The starting design was a 90-residue minibinder against the small subunit of acetolactate synthase from a candidate-phylum bacterium.

Target sequence: MFKIIIATVSNTPGVLNQVSSLLRRRNFNICSLTVAPMIDKNFSKMIINLEEGVDATQVSKHLHKLINVLKVSIYNGDSTDIILHESLFLKVNATRASRAEVLQFGAVYNATIVNLNNKDITFQYSAHPDKIQEFIEIMTTFGIKDVVQSGITAIGK

Starting binder: MKYSFEVDSYDNEDGTIDIFLFIIDDDDDDGDIVLASQVTVDKDGKEPATLKMAVKKPKESAELISKGIKIIRDFLKKNKIPIPPLFSDN

All structures and affinity changes described here were predicted by computation, and none was measured.

The binder's fourth strand ran alongside a target strand, with Leu51, Met53 and Val55 making backbone hydrogen bonds to target Val35, Leu33 and Cys31, respectively. On one side of this pairing, the binder's helix and C-terminal loop covered target Leu16, Leu23 and Ile30. On the other, its sheet met target Phe89 and Val148. Each variant was compared with its parent, the best design up to that point.

## Variant 1: sheet and helix

Phe20→Val + Ala62→Val + Ile65→Arg was expected to reduce affinity sharply, and no reliable complex emerged. In the parent, Phe20 lay against target Phe89, Ala62 against target Leu23 and Arg24, and Ile65 against target Ile30. Shortening the aromatic residue or putting a charge against Ile30 could each have spoiled hydrophobic packing.

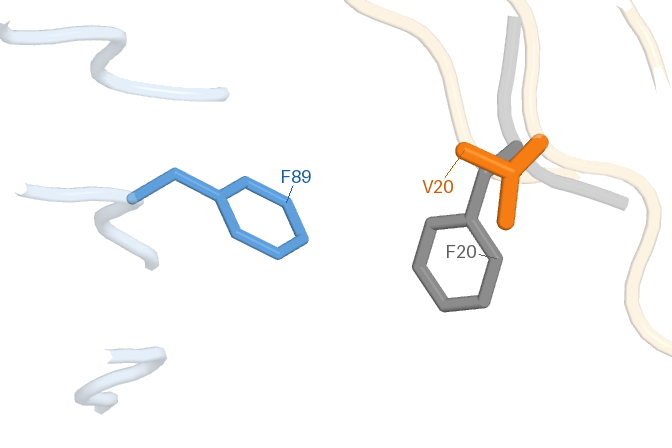
Phe20→Val near target Phe89, overlaid on the parent's pose, with the old side chain gray, the new one orange and target residues blue. The close-ups each come from a single predicted structure, whose polar contacts are dashed; the discussion ignores those that don't recur across predictions.

## Variant 2: loop positions

Predicted affinity was essentially unchanged by Lys56→Gln + Lys59→Ala + Asn90→Thr. Position 56 traded a salt bridge with target Asp146 for a hydrogen bond to target Gln149, and Ala59 only grazed target Asn29, where the lysine had packed. Position 90 stayed peripheral. These loop positions seemed tolerant, but the parent was kept.

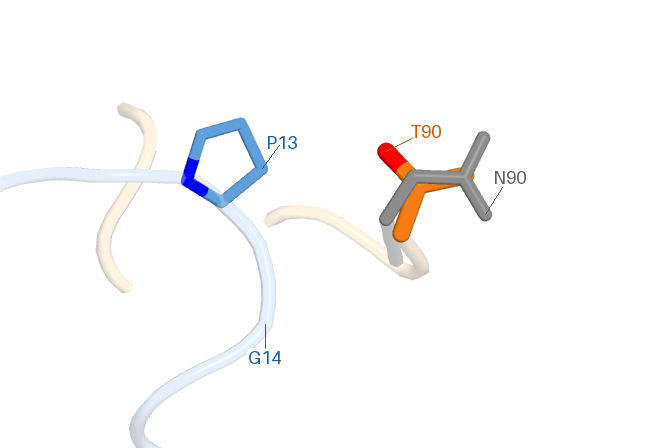
Asn90→Thr beside target Pro13 and Gly14.

## Variant 3: paired strand and loops

With Pro48→Met + Val55→Asn + Asp89→Ser, a large drop in affinity was expected, and the binder could not be placed with confidence. Pro48 had rested on target Pro37 and Lys41, Val55 had paired with target Cys31, and Asp89's backbone had bonded to target Asn17. Losing proline's rigidity, or replacing valine with the poorer strand former asparagine, may have loosened the pairing.

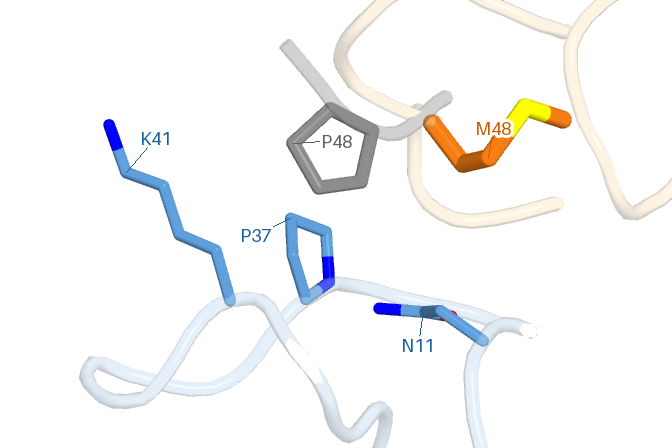
Pro48→Met overlaid on the parent's pose, near target Asn11, Pro37 and Lys41.

## Variant 4: two polar contacts

Glu47→Phe + Ser61→Asn was predicted to weaken binding severely, leaving no dependable pose. Phenylalanine could not reproduce Glu47's salt bridge with target Lys41. Ser61 had packed on target Ile30 and hydrogen bonded to its backbone, a close fit that the longer asparagine may have been unable to match.

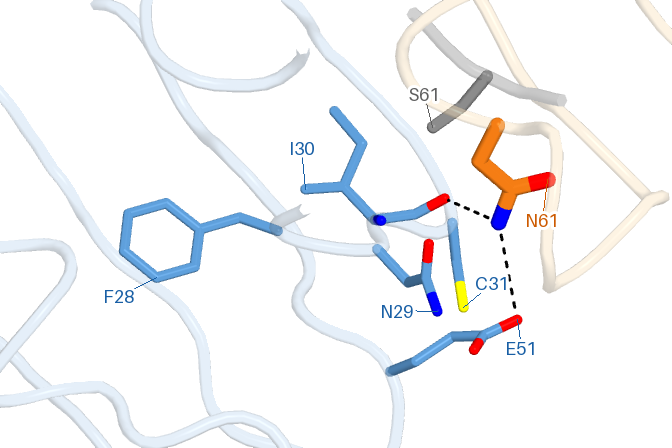
Ser61→Asn with target Phe28, Asn29, Ile30, Cys31 and Glu51.

## Variant 5: strand, turn and helix

A steep loss of affinity was expected for Ala54→Phe + Pro58→Gly + Ile65→Trp, whose placement was uncertain. The original residues had touched target Ser150, Glu51 and Ile30, respectively. The new rings may have crowded those surfaces, while glycine would have made the loop before the helix more flexible.

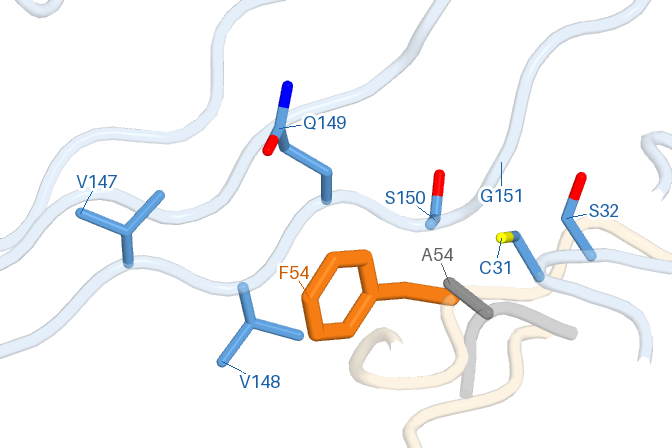
Ala54→Phe overlaid on the parent's pose, near target Cys31, Ser32 and Val147 through Gly151.

## Variant 6: the helix face

Ser61→Glu + Ile69→Lys was expected to cut affinity drastically and gave no convincing complex. Both changes put charges where the helix had met hydrophobic target residues, Ile30 for Ser61 and Leu16 for Ile69. Burying charged groups without partners is costly, which plausibly explained the result.

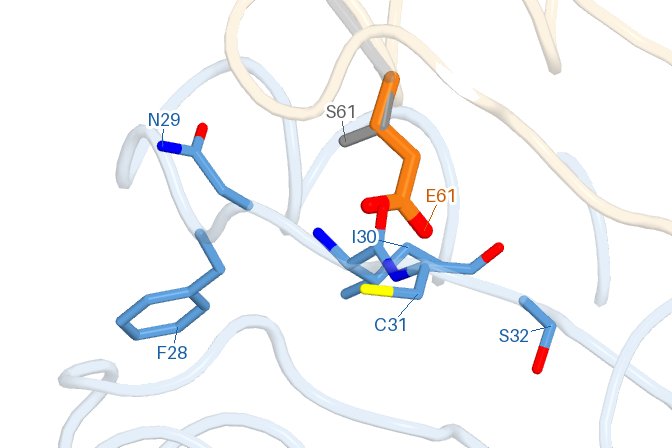
Ser61→Glu overlaid on the parent's pose, beside target Phe28 through Ser32.

## Variant 7: positions 52 and 62

Modelled affinity fell with Lys52→Tyr + Ala62→Trp. Tyr52, like the lysine, only brushed the target. Trp62 kept alanine's contacts, added target Ser20 and Ile30, and hydrogen bonded to the backbone of target Phe28. However, binder Leu51 lost target Leu16 and binder Arg73 lost target Asn17, suggesting that the ring was accommodated at the expense of packing elsewhere.

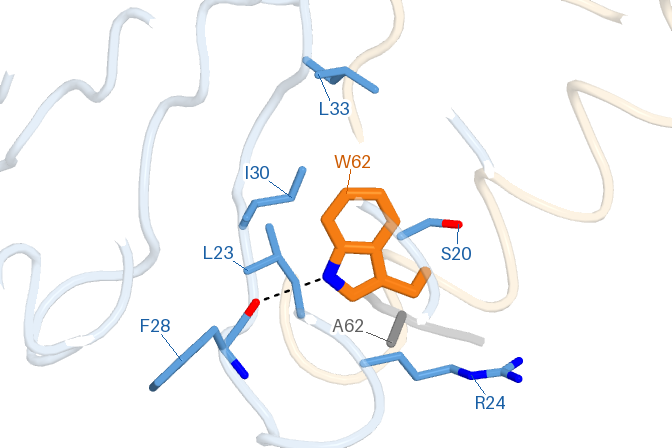
Ala62→Trp among target Ser20, Leu23, Arg24, Phe28, Ile30 and Leu33.

## Variant 8: paired strand and tail

Met53→Leu + Leu86→Asp was expected to reduce affinity greatly, with no trustworthy pose. Leu86 had packed on target Leu16 and Val35, a nonpolar patch ill suited to a carboxylate. Met53 had paired with target Leu33 through its backbone, so its contacts said little about leucine's effect.

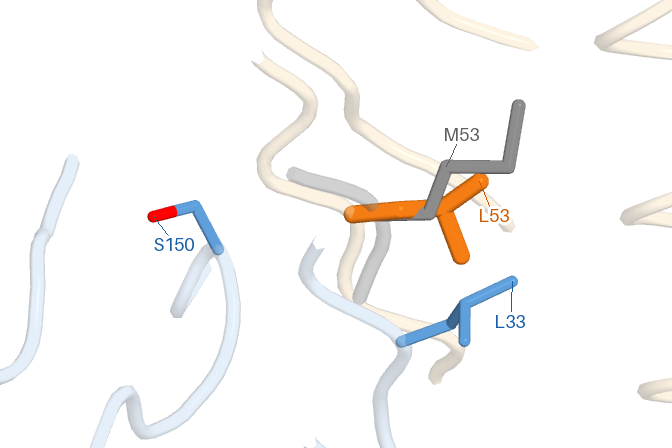
Met53→Leu overlaid on the parent's pose, near target Leu33 and Ser150.

## Variant 9: paired strand and helix start

For Lys52→Arg + Met53→Ile + Ser61→Leu, predicted binding was far weaker and the docking unreliable. Lys52 had made little contact, and isoleucine could in principle keep Met53's backbone bond to target Leu33. Leucine, though, had no hydroxyl to offer the backbone of target Ile30, making the loss of Ser61 a reasonable suspect.

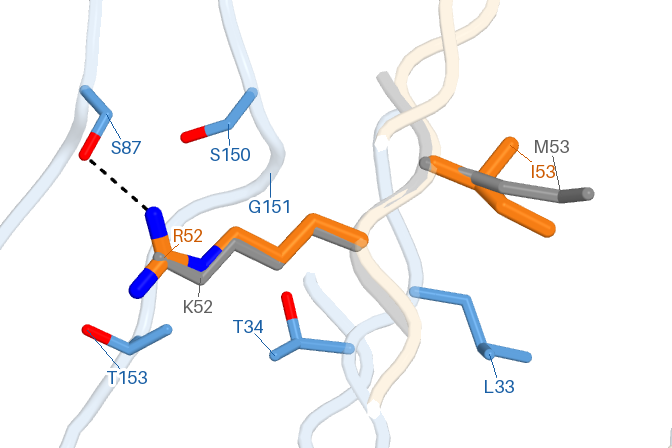
Lys52→Arg + Met53→Ile near target Leu33, Thr34, Ser87 and Ser150.

## Variant 10: strand, helix and tail

Thr50→Ile + Ser66→Glu + Ser88→Gln was expected to enhance affinity, and this variant became the parent. Ser66 had scarcely reached target Arg24, whereas Glu66 packed against it and formed a salt bridge. Ile50 kept target Pro37 but lost target Ala36, and Gln88 preserved the contacts with target Pro13 and Gly14. The new charge pair was the likeliest contributor, although it was not tested alone.

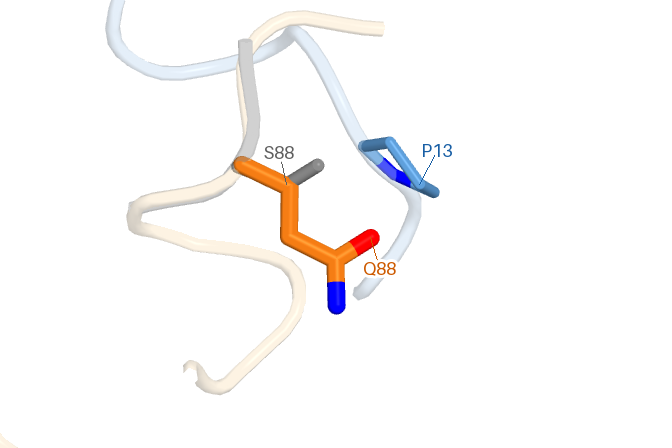
Ser88→Gln beside target Pro13.

## Variant 11: positions 33 and 53

Lower affinity was predicted for Ile33→Phe + Met53→Phe. Phe33 packed on target Val147, where isoleucine had only skimmed the neighboring residues, and Phe53 retained the backbone bond to target Leu33. Binder Ala36 lost target Val148, perhaps through a shift of the sheet, but the contacts did not clearly explain the decline.

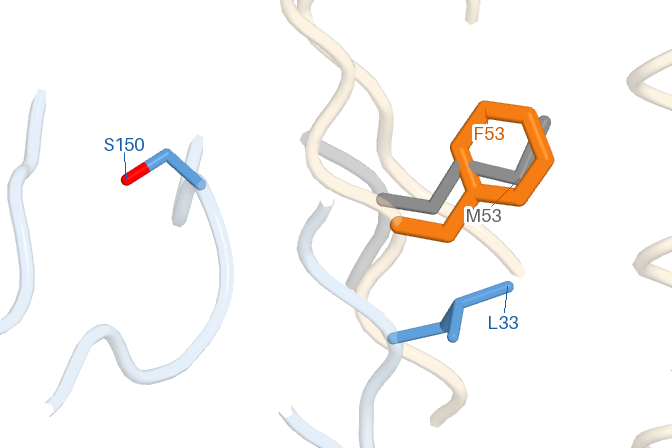
Met53→Phe near target Leu33 and Ser150.

## Variant 12: two hydrophobic positions

Phe22→Leu + Val55→Leu left expected affinity about where it was, so the parent stayed. Leu55 kept the strand pairing and added packing on target Ile30 and Cys31. Leu22 gave up the phenylalanine's contact with target Val148, and binder Phe20 and Ala36 also lost packing. The gains and losses may have cancelled.

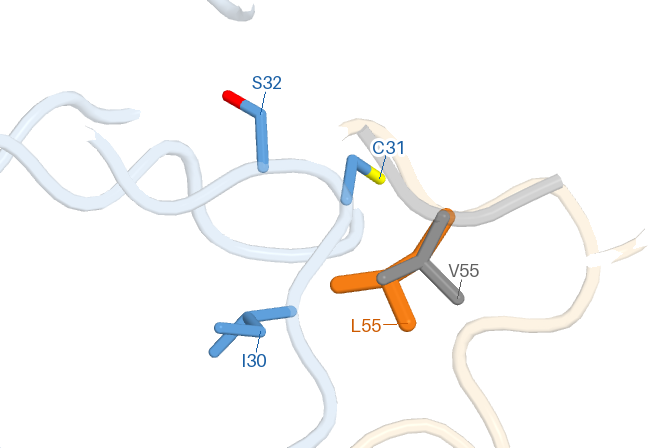
Val55→Leu with target Ile30, Cys31 and Ser32.

## Variant 13: two leucines

Leu51→Val + Leu86→Asp was expected to reduce affinity substantially. Both leucines had touched target Leu16 and Val35. The shorter Val51 stayed paired with Val35 but no longer reached Leu16, while Asp86 lost Val35 and left a charge against Leu16. Backbone pairing apparently could not make up for a depleted hydrophobic cluster.

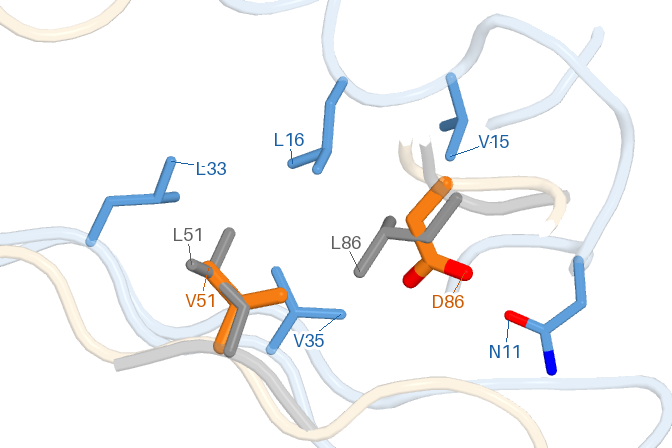
Leu51→Val + Leu86→Asp around target Asn11, Val15, Leu16, Leu33 and Val35.

## Variant 14: loop and tail

The prediction for Ala49→Tyr + Pro85→Phe + Asp89→Leu was weaker binding. Tyr49 gained hydrogen bonds to target Asn11 and Ser44, and Phe85 added Asn11 to proline's contacts. Against that, Leu89 lost the hydrogen bond to target Asn17, and binder Ile50 came away from target Pro37. The new contacts seemed not to repay those surrendered.

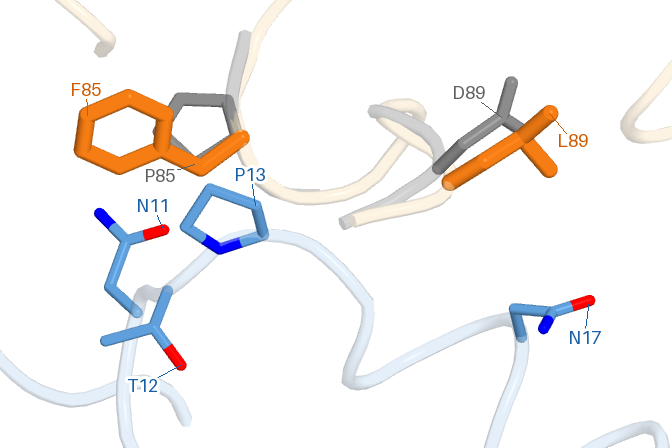
Pro85→Phe + Asp89→Leu near target Asn11, Thr12, Pro13 and Asn17.

## Variant 15: positions 50 and 52

A large gain in affinity was expected from Ile50→Gln + Lys52→Ile, which became the new parent. Gln50 still rested on target Pro37, while position 52 moved from target Ser150 to Ser87. The binder's sheet also resettled: Tyr10 bonded to the backbone of target Val114, and Phe20 left target Phe89 for Val114 and Gln124. Isoleucine, nonpolar and a good strand former, may have seated the sheet better than lysine, though Gln50 could share the credit.

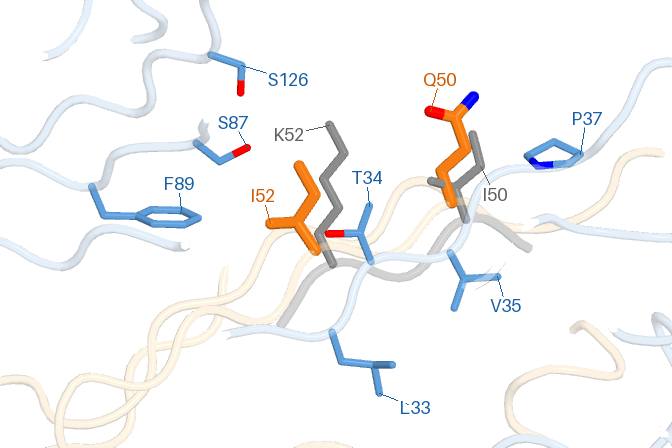
Ile50→Gln + Lys52→Ile facing target Leu33 through Val35, Pro37, Ser87, Phe89 and Ser126.

## Variant 16: first strand and tail

Tyr10→Leu + Asp89→Asn lowered predicted affinity. Asn89 kept the hydrogen bond to target Asn17, but Leu10 lost the bond to the backbone of target Val114 and made no consistent contact. That pointed toward the tyrosine, although removing Asp89's charge might also have mattered.

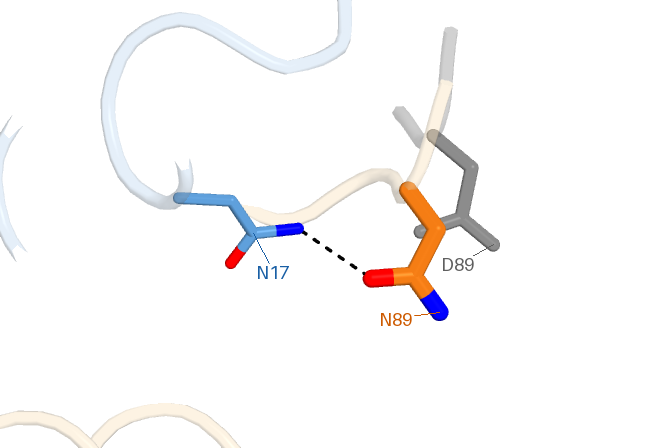
Asp89→Asn beside target Asn17.

## Variant 17: strand, helix and tail

Affinity was expected to fall steeply with Met53→Lys + Ala62→Leu + Leu86→Phe, and no credible pose was found. Lysine brought a charge into the strand paired with target Leu33. The other changes enlarged residues that had fitted against target Leu23 and Arg24 (position 62) and Leu16 and Val35 (position 86). Any of these could have disturbed the fit.

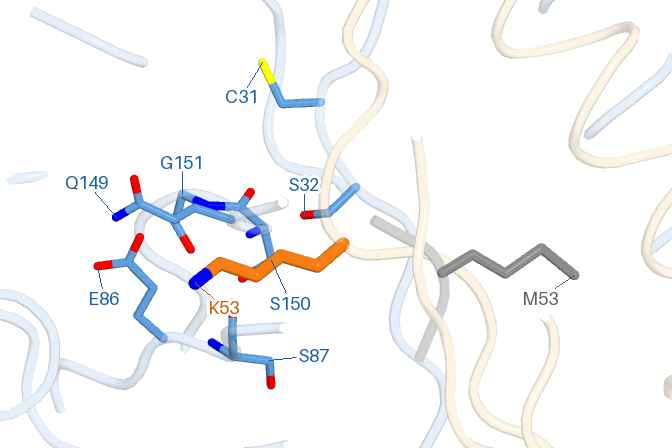
Met53→Lys overlaid on the parent's pose, near target Cys31, Ser32, Glu86, Ser87 and Gln149 through Gly151.

## Variant 18: loops and helix

Glu47→Asp + Glu60→Asn + Ala62→Gly was expected to enhance affinity and was carried forward. Asp47 preserved the salt bridge with target Lys41, Asn60 came within grazing distance of target Asn29, and Gly62 gave up most of alanine's packing. Elsewhere, binder Ile52 gained target Phe89 and binder Gln38 gained target Gln124, while binder Leu86 lost target Val35. A small repositioning may have helped, but the changed residues' own contacts did not explain the gain.

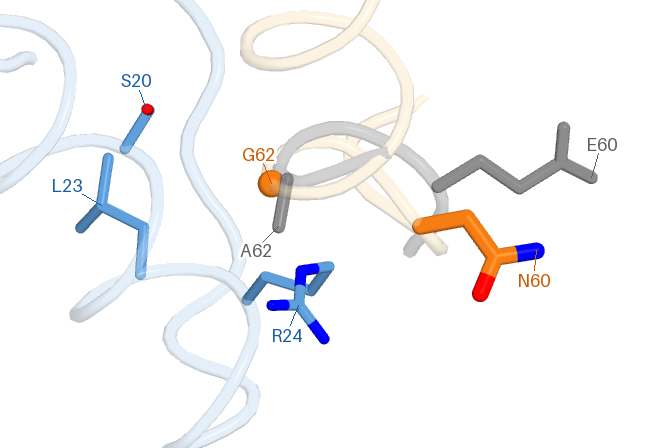
Glu60→Asn + Ala62→Gly, with target Ser20, Leu23 and Arg24.

## The best design

Variant 18 was the best overall, with a confidently modelled interface and far higher predicted affinity than the start. It carried Glu47→Asp + Thr50→Gln + Lys52→Ile + Glu60→Asn + Ala62→Gly + Ser66→Glu + Ser88→Gln.

Final binder: MKYSFEVDSYDNEDGTIDIFLFIIDDDDDDGDIVLASQVTVDKDGKDPAQLIMAVKKPKNSGELIEKGIKIIRDFLKKNKIPIPPLFQDN

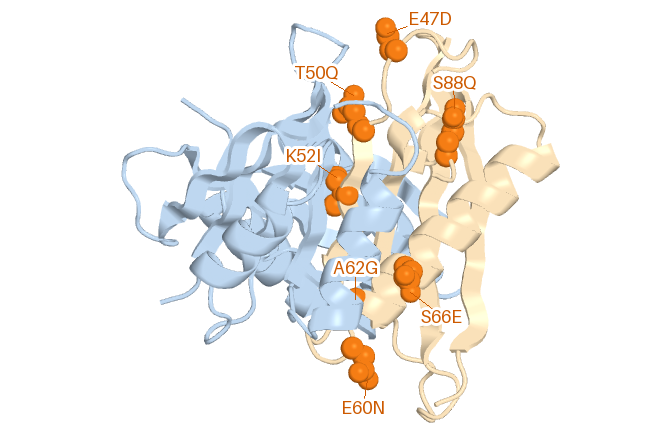
The final complex, with the target pale blue, the binder pale orange and side chains that differ from the start as orange spheres.

## What this target wants

Because changes came in groups, the preferences at single positions remain inferences. The predictions favored a binder strand paired with target Cys31, Leu33 and Val35, with leucine at binder position 51, isoleucine at 52, methionine at 53, and valine or leucine at 55. Beside it, they favored aliphatic side chains over target Leu16 and Ile30, supplied by Leu51, Ile65, Ile69 and Leu86.

At the helix start, small residues fared best: serine at 61 to bond with the backbone of target Ile30, and glycine or alanine at 62. Around the rim, the favored designs had acids at 47 and 66 facing target Lys41 and Arg24, Tyr10 reaching the backbone of target Val114, and Asp89 next to target Asn17.

The predictions argued against charges on the hydrophobic patch, shortening Leu51, enlarging positions 61 or 62, and adding aromatic rings simply to gain contact, since every variant that introduced one was predicted to bind more weakly.